Designing an antibody against archaeal prefoldin subunit beta

How does an antibody grip helices covered in glutamate, glutamine and arginine? Such side chains are comfortable in water, and burying them costs energy that packing and polar bonds must repay. This is the problem posed by our target, archaeal prefoldin subunit beta.

Target sequence: MEVSKELSKKIEELRILEVNSNNFLMQRQSFQVELNEIINAIEEVKKSSGDVYKVSSNIMLKADKSLILNELQEKKKLLEIKVNSIEKQENILEEKAERLRKEVNTEITKK

Starting antibody variable domains: VH: EVHLVESGGGLVQPGRSLRLSCAASGFSLSDKNMHWVRQAPGKGLEWVSDINALNGKAGYADSVKGRFTVSRDNAKNSLYLQMNSLRGEDTAIYYCAKGMSMLNRLLGGGMDVWGQGTTVTVSS VL: DIQMTQSPILLSASVGDRVTITCRASQSVSKYLNWYQQRTNGSPRLLIYAASKLHSGVPSRFSGSGSGTDFTLTINSLQPDDEADYYCQQNYLFYPITFGAGTRLEIK

A model of the two together, with the target as the first chain:
């Protein structure tokens, strides 16, 4: 196989890694915004002294404060797992990109 | 060996403009996120701007947004900071710094190489 | 914006001591917390990245710990050359990147 064909394949792999890394970052940012909203909701419910309500199918219903807090805490836990999973995938892509970039630079400097 | 050298600092009057340069050697500027960080006399470090290696997009601190523009010239392997409408609070040593990550600024790396800094003084 | 609060602002210690510097973020920055050293008239120098990873060429007496909002830089067996200002810095998901106000370490 020709050196220029293999080098071209590596450069395309770098481009794909760059696109995928950006897509993961955008997903993590989106989940982090949602996570922040849940954290704020938990704090608002904790400090309320009155009745707590939730919206279900466009109807506002009185809700048990303890049950709402449990529901919010479980959703928080799920979002934290999602954010962490995406961070790990981003780290894997960065490691691959660094190795691949070094290989490309080595091939270019040989000629 | 990786090396960064800032230049272009000086004494300017408020409202004027100045362009800082940062010459990079030992790596391709297009491969790493790059930052400008400043330090006012007797004060701590303040991030000013960055430019993303992946997509070329820039970020700015609110204090400089709309007045400062970061750019790069890959052929000269140089980073620039165009500073317009300068104010007294812009007086600082300006550092150029290289990020560890190539893909985006959020992949858990720090600024691993710093230049010596160039001093900007904004005074009437 | 994520505020980074360092403490103490000033720390005085003797050669051989173990010292700690803390950094608190106003909201979680996960592990995306870095530590820098700046000697008098010098440029910043990266010590620790990703909360706990030792940067190449940094002595092993430096260590970092923490995740989320609370972080610690520890210097074991203080040396005279450790007299410097120390800064934490977060680079989490959203702009701006922010630094702590710094901790000055003086050697008695």
């Amino acid at each position: 196989m020709e050196v220029s064909k293999e080098l071209s394949k590596k450069i395309e792999e770098l481009r794909i890694l760059e696109v995928n890394s950006n897509n993961f970052l955008m997903q993590r940012q989106s989940f982090q915004v949602e996570l922040n909203e849940i954290i704020n909701a938990i704090e608002e419910v904790k400090k309320s002294s009155g009745d707590v309500y939730k919206v279900s199918s466009n109807i506002m219903l009185k809700a048990d404060k303890s049950l709402i807090l449990n529901e919010l805490q479980e959703k928080k836990k799920l979002l934290e797992i999602k954010v962490n999973s995406i961070e790990k995938q981003e780290n894997i892509l960065e490691e691959k990109a660094e190795r691949l970039r070094k290989e490309v630079n080595t091939e270019i400097t040989k000629k | 060996e990786v090396h960064l050298v800032e230049s272009g600092g000086g004494l300017v009057q408020p409202g004027r403009s100045l362009r800082l340069s940062c010459a990079a050697s030992g790596f391709s500027l297009s491969d790493k996120n790059m930052h400008w960080v400043r330090q006012a006399p007797g004060k701590g470090l303040e991030w000013v701007s960055d430019i993303n290696a992946l997509n070329g997009k820039a970020g700015y601190a609110d204090s400089v947004k709309g007045r400062f523009t970061v750019s790069r010239d890959n052929a000269k392997n140089s980073l620039y900071l165009q500073m317009n409408s300068l104010r007294g609070e812009d007086t600082a040593i300006y550092y150029c710094a290289k990020g560890m990550s190539m893909l985006n600024r959020l992949l858990g790396g720090g600024m691993d190489v710093w230049g010596q800094g160039t001093t900007v003084t904004v005074s009437s | 914006d994520i505020q980074m609060t360092q403490s103490p602002i000033l720390l005085s210690a003797s050669v051989g001591d173990r010292v700690t510097i803390t950094c608190r973020a106003s909201q979680s920055v996960s592990k995306y917390l870095n530590w820098y050293q700046q000697r008098t008239n010098g440029s910043p120098r990266l010590l620790i990245y990703a909360a706990s990873k030792l940067h190449s060429g940094v002595p092993s007496r430096f260590s970092g710990s923490g995740s989320g909002t609370d972080f610690t830089l520890t210097i074991n067996s203080l040396q005279p050359d450790d007299e410097a200002d120390y800064y934490c810095q977060q680079n989490y998901l959203f702009y701006p990147i922010t630094f702590g106000a710094g901790t000055r370490l003086e050697i008695k």

Every structure and binding verdict here comes from computation rather than experiment. Numbering runs sequentially along each chain. Antibody residues are marked heavy or light, and unmarked residues belong to the target. Each round mutates the parent, the best design so far.

Problem: What happens with heavy M102F in loop CDR-H3 and light L93P in loop CDR-L3?

Solution: The pair is expected to reduce affinity, so the parent stays. Heavy M102 only grazes E18 and R101, but light L93 rests against R28, Q29 and Q32, its backbone hydrogen-bonding to Q29. Proline may distort that backbone, though the variant cannot be placed reliably.

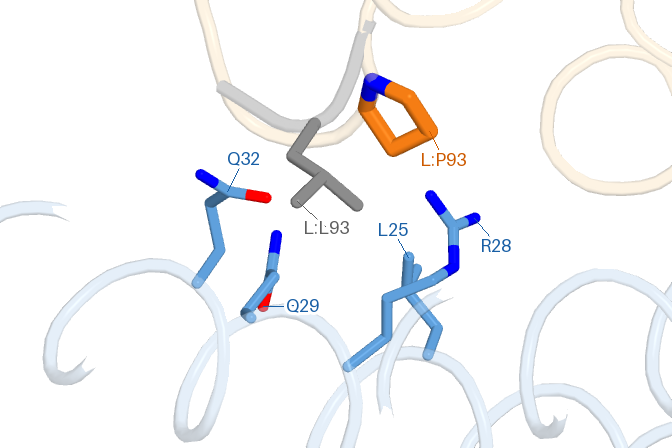
Light L93P overlaid on the parent's pose near R28, Q29 and Q32, with the old side chain gray, the new orange and target residues blue. Only one of the repeated predictions is pictured each time, with dashes for its possible hydrogen bonds; the description keeps to bonds found in a majority of the models.

Problem: What about two positive charges, heavy L54K in CDR-H2 and heavy M102R?

Solution: These are expected to reduce affinity and are dropped. Heavy L54 lies against E18 and N22, while heavy M102 approaches both E18 and R101. No dependable pose emerges, but repulsion from R101 could offset any attraction to glutamate.

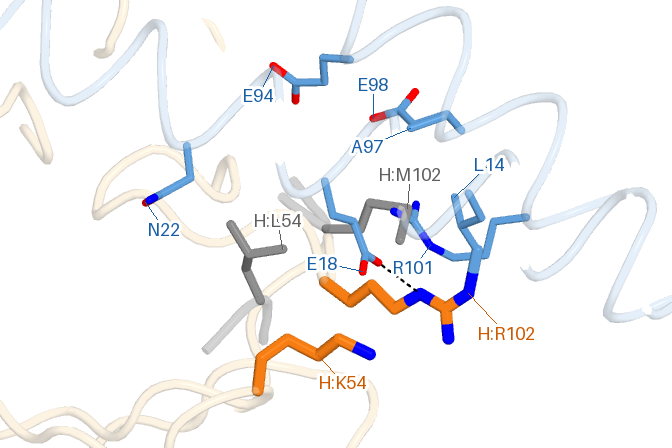
Heavy M102R and L54K, with E18, N22 and R101.

Problem: How does heavy M102F fare alongside light F94G in CDR-L3?

Solution: Reduced affinity is expected, and the parent stands. The light F94 ring covers Q29, Q32 and V33. Glycine has no side chain to replace it and may loosen the loop, although the new contacts are uncertain.

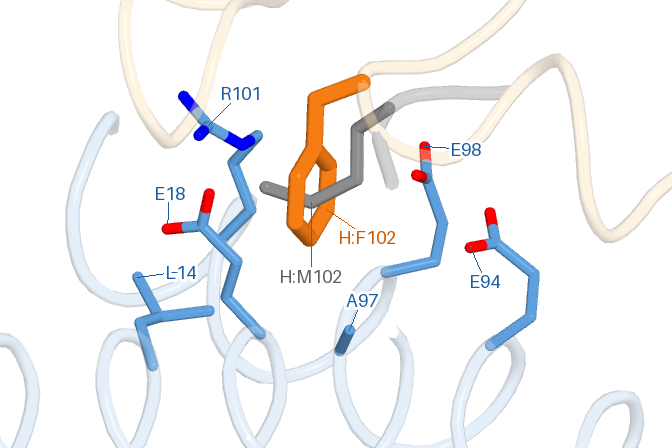
Heavy M102F, with E18, A97, E98 and R101.

Problem: What follows from heavy N104Y in CDR-H3 with light Y92Q in CDR-L3?

Solution: The mutations are expected to reduce affinity, so neither is kept. In the parent, heavy N104 touches L25 and light Y92 hydrogen-bonds to Q32. Glutamine can also form hydrogen bonds but may lack the reach; the variant's position is unresolved.

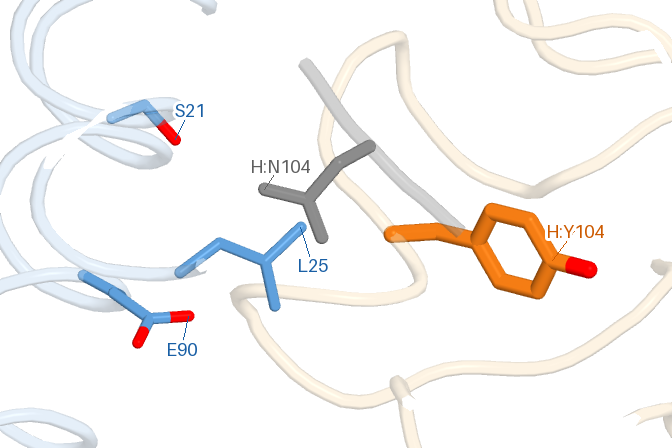
Heavy N104Y overlaid on the parent's pose beside S21, L25 and E90.

Problem: Suppose two side chains shrink, through heavy L103V in CDR-H3 and light Y92L?

Solution: This too is expected to reduce affinity and is set aside. Valine may fall short of E18, which heavy L103 touches, and leucine cannot make the light Y92 hydrogen bond to Q32. Without a trustworthy pose, these explanations remain inferences.

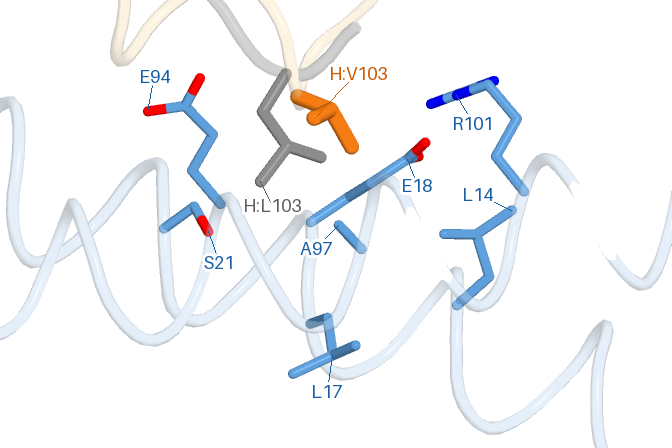
Heavy L103V, with L17, E18, S21 and A97.

Problem: What if two leucines become tyrosines, heavy L54Y and light L93Y?

Solution: The exchange is expected to reduce affinity, and both leucines stay. Larger rings may fit poorly where heavy L54 meets E18 and N22, or where light L93 meets R28, Q29 and Q32. Their actual placement is unclear.

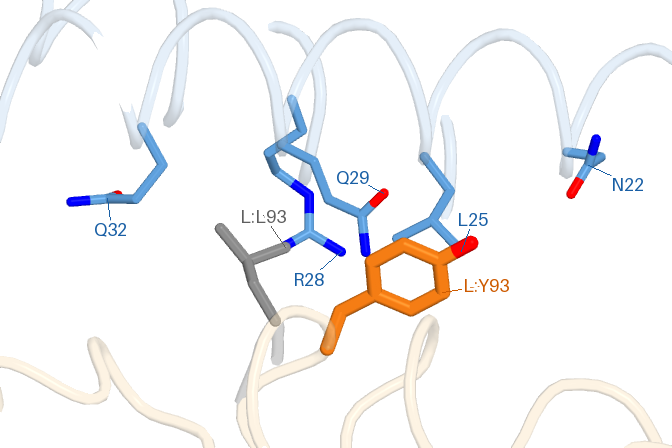
Light L93Y overlaid on the parent's pose by R28, Q29 and Q32.

Problem: How does a more polar CDR-L3 perform, with light L93N and F94R?

Solution: It is expected to reduce affinity, leaving the parent in place. The variant has no clear binding geometry. Although R28, Q29 and Q32 have polar tips, their carbon stems, together with V33, plausibly suit the original hydrophobic pair better.

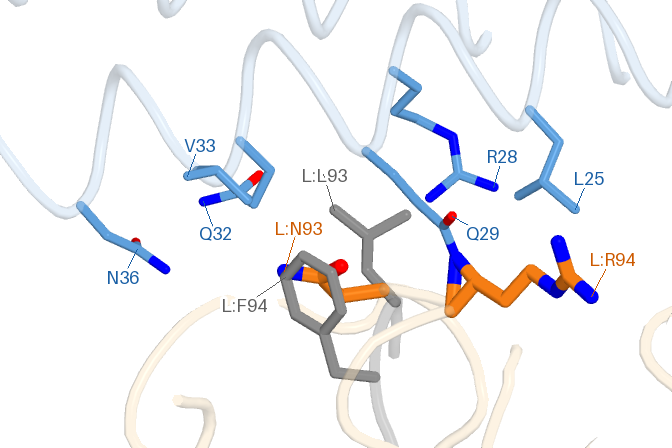
Light L93N and F94R, with R28, Q29, Q32 and V33.

Problem: What do heavy L103F and, in CDR-L1, light S30A do together?

Solution: They are expected to enhance affinity, giving a new parent. Where leucine meets only E18, heavy F103 spans L17, E18, S21 and A97. Light A30 gives up serine's hydrogen bond to E87. Elsewhere, heavy N55 gains a hydrogen bond to E18 and light Y92 settles against Q32, while heavy L54 leaves N22. The small S21 and A97 may make room for a ring, though neither mutation is tested alone.

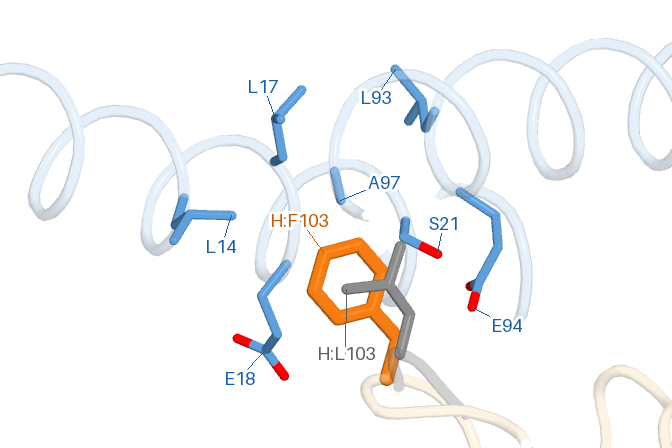
Heavy L103F, with L17, E18, S21 and A97.

Problem: Where do heavy L54T and light Y92H lead?

Solution: Affinity is expected to stay about level, and the parent is retained. Heavy T54 still touches E18, and light H92 still lies against Q32 but loses the hydrogen bond. Heavy D31 gains contact with R101, and hydrogen bonds form from the heavy F103 backbone to E94 and from heavy N104 to E90, while that from heavy S101 to E94 disappears. Gains and losses appear to cancel.

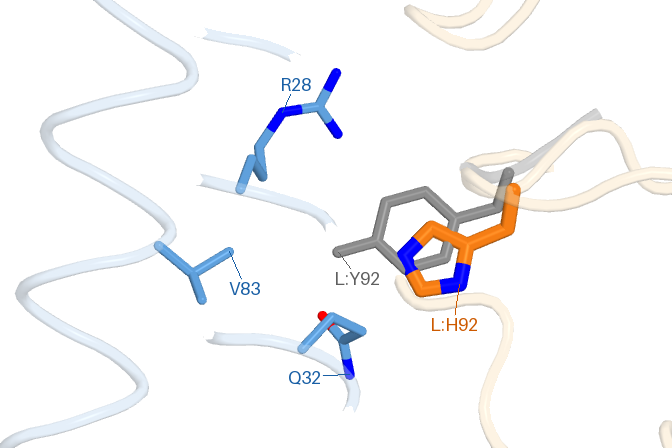
Light Y92H, with R28, Q32 and V83.

Problem: What is the effect of heavy M100R in CDR-H3 with light Y92S?

Solution: The pair is expected to reduce affinity sharply and is discarded. Heavy M100 merely brushes E98, and no reliable model shows arginine pairing with it. Serine removes the light Y92 ring, probably sacrificing both packing and hydrogen bonding at Q32.

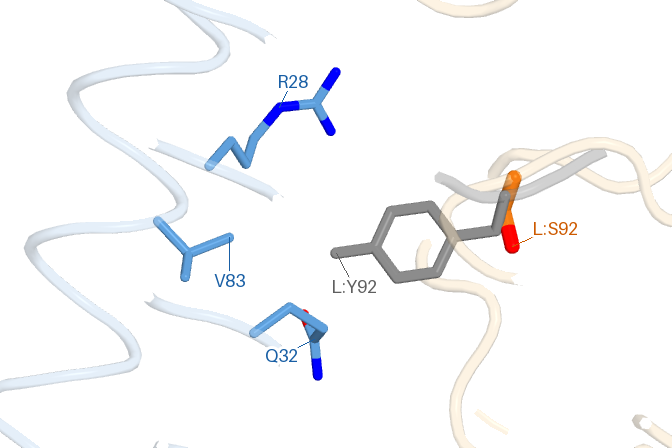
Light Y92S overlaid on the parent's pose near R28, Q32 and V83.

Problem: What if the reversal heavy F103L accompanies light F94K?

Solution: Greatly reduced affinity is expected, so both phenylalanines remain. One ring bridges L17, E18, S21 and A97, and the other covers Q29, Q32 and V33. Removing both probably weakens two separate patches, though the resulting arrangement is uncertain.

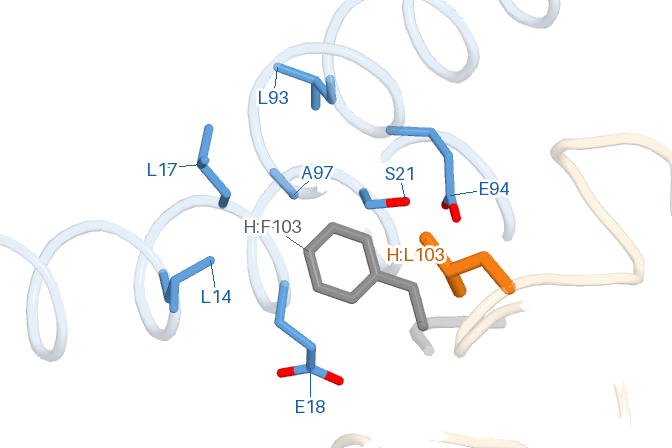
Heavy F103L overlaid on the parent's pose among L17, E18, S21 and A97.

Problem: How do heavy S30D in CDR-H1 and heavy M102I compare with the parent?

Solution: Together they are expected to enhance affinity, and both carry forward. Heavy M102 in this parent leans on R101; isoleucine adds A97, E98 and a backbone hydrogen bond to E94. Its compact, branched shape may fit this helix better. Heavy D30, like the serine before it, only skims R101, and heavy N104 loses contact with L25.

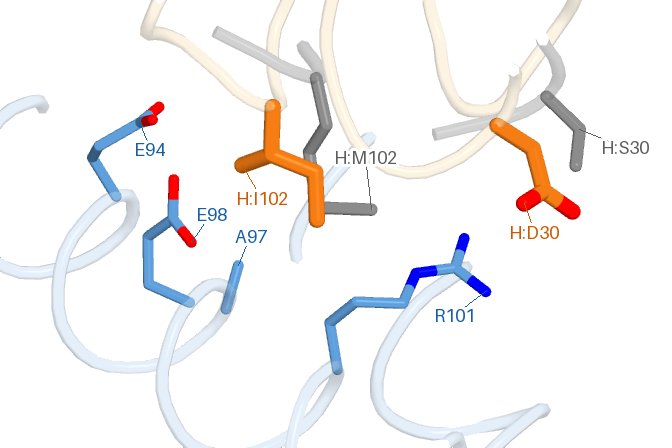
Heavy M102I and S30D, with E94, A97, E98 and R101.

Problem: What comes of heavy S101H in CDR-H3 and light Y32S in CDR-L1?

Solution: They are expected to reduce affinity substantially, and the parent holds. Heavy S101 hydrogen-bonds to E94, while light Y32 both lies against and hydrogen-bonds to E87. Histidine may be too bulky and serine too short, but there is no firm pose to check.

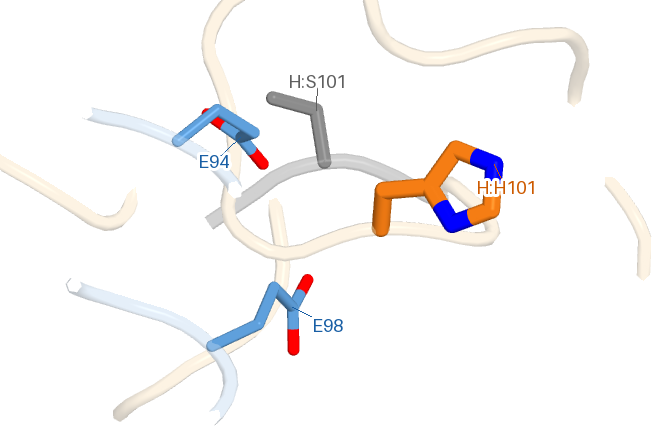
Heavy S101H overlaid on the parent's pose beside E94 and E98.

Problem: What about heavy D31E in CDR-H1 with heavy L107H in CDR-H3?

Solution: This combination is expected to enhance affinity and becomes the parent. Heavy E31 keeps aspartate's hydrogen bond to N105 and, one carbon longer, also rests on R101. Heavy H107 sits against E94, whereas leucine scarcely reaches L25 and R28. Heavy D30 gains a hydrogen bond to N105, heavy L54 meets L14, and the heavy I102 backbone bond shifts from E94 to E98. These gains seem to outweigh heavy F103 losing L17 and E18.

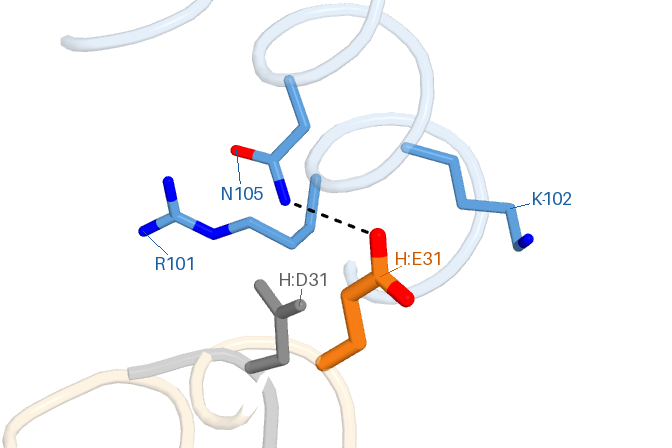
Heavy D31E, with R101, K102 and N105.

Problem: What happens when light Y92Q and L93Y are combined?

Solution: They are expected to reduce affinity steeply, and neither is adopted. The parent's residues pack across R28, Q29 and Q32 and hydrogen-bond to both glutamines. Moving the ring along by one position may disrupt that fit, though the new contacts cannot be assigned.

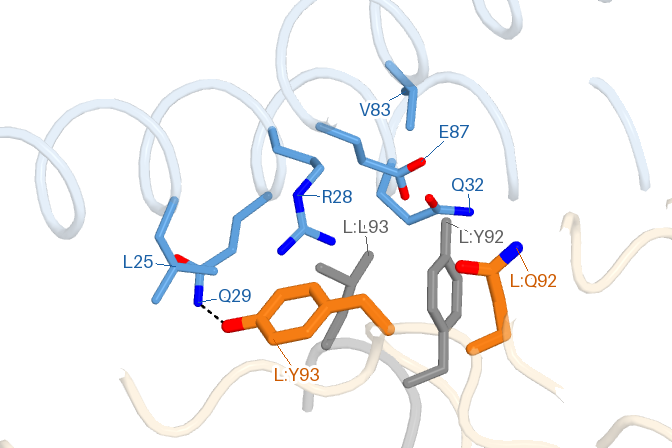
Light L93Y and Y92Q overlaid on the parent's pose near R28, Q29 and Q32.

The best design carries heavy S30D, D31E, M102I, L103F and L107H with light S30A. Its interface is confidently modelled, and together these mutations are expected to enhance affinity greatly over the start.

Final sequence: VH: EVHLVESGGGLVQPGRSLRLSCAASGFSLDEKNMHWVRQAPGKGLEWVSDINALNGKAGYADSVKGRFTVSRDNAKNSLYLQMNSLRGEDTAIYYCAKGMSIFNRLHGGGMDVWGQGTTVTVSS VL: DIQMTQSPILLSASVGDRVTITCRASQSVAKYLNWYQQRTNGSPRLLIYAASKLHSGVPSRFSGSGSGTDFTLTINSLQPDDEADYYCQQNYLFYPITFGAGTRLEIK

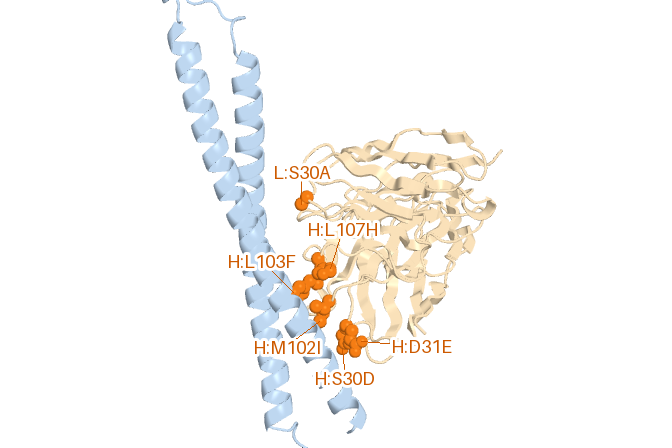
The final complex, with the target pale blue, the antibody pale orange and side chains differing from the start as orange spheres.

What, then, does this target want? In CDR-H3, the predictions favor an aromatic heavy F103 against S21, L93, E94 and A97, a branched heavy I102 against A97, E98 and R101, and polar heavy S101 and H107 at E94. Around them, they favor complementary charges: acidic heavy D30 and E31 at R101 and N105, with salt bridges from heavy D30 to R101 and heavy K32 to E98. On the light chain, they favor light Y32 at E87, a ring such as light Y92 at Q32, and hydrophobic light L93 and F94 across R28, Q29, Q32 and V33.

Because mutations come in pairs, individual lessons remain tentative. Still, the predictions disfavor removing those rings, replacing light L93 with proline, asparagine or tyrosine, enlarging heavy S101, or introducing lysine or arginine simply because a glutamate lies nearby.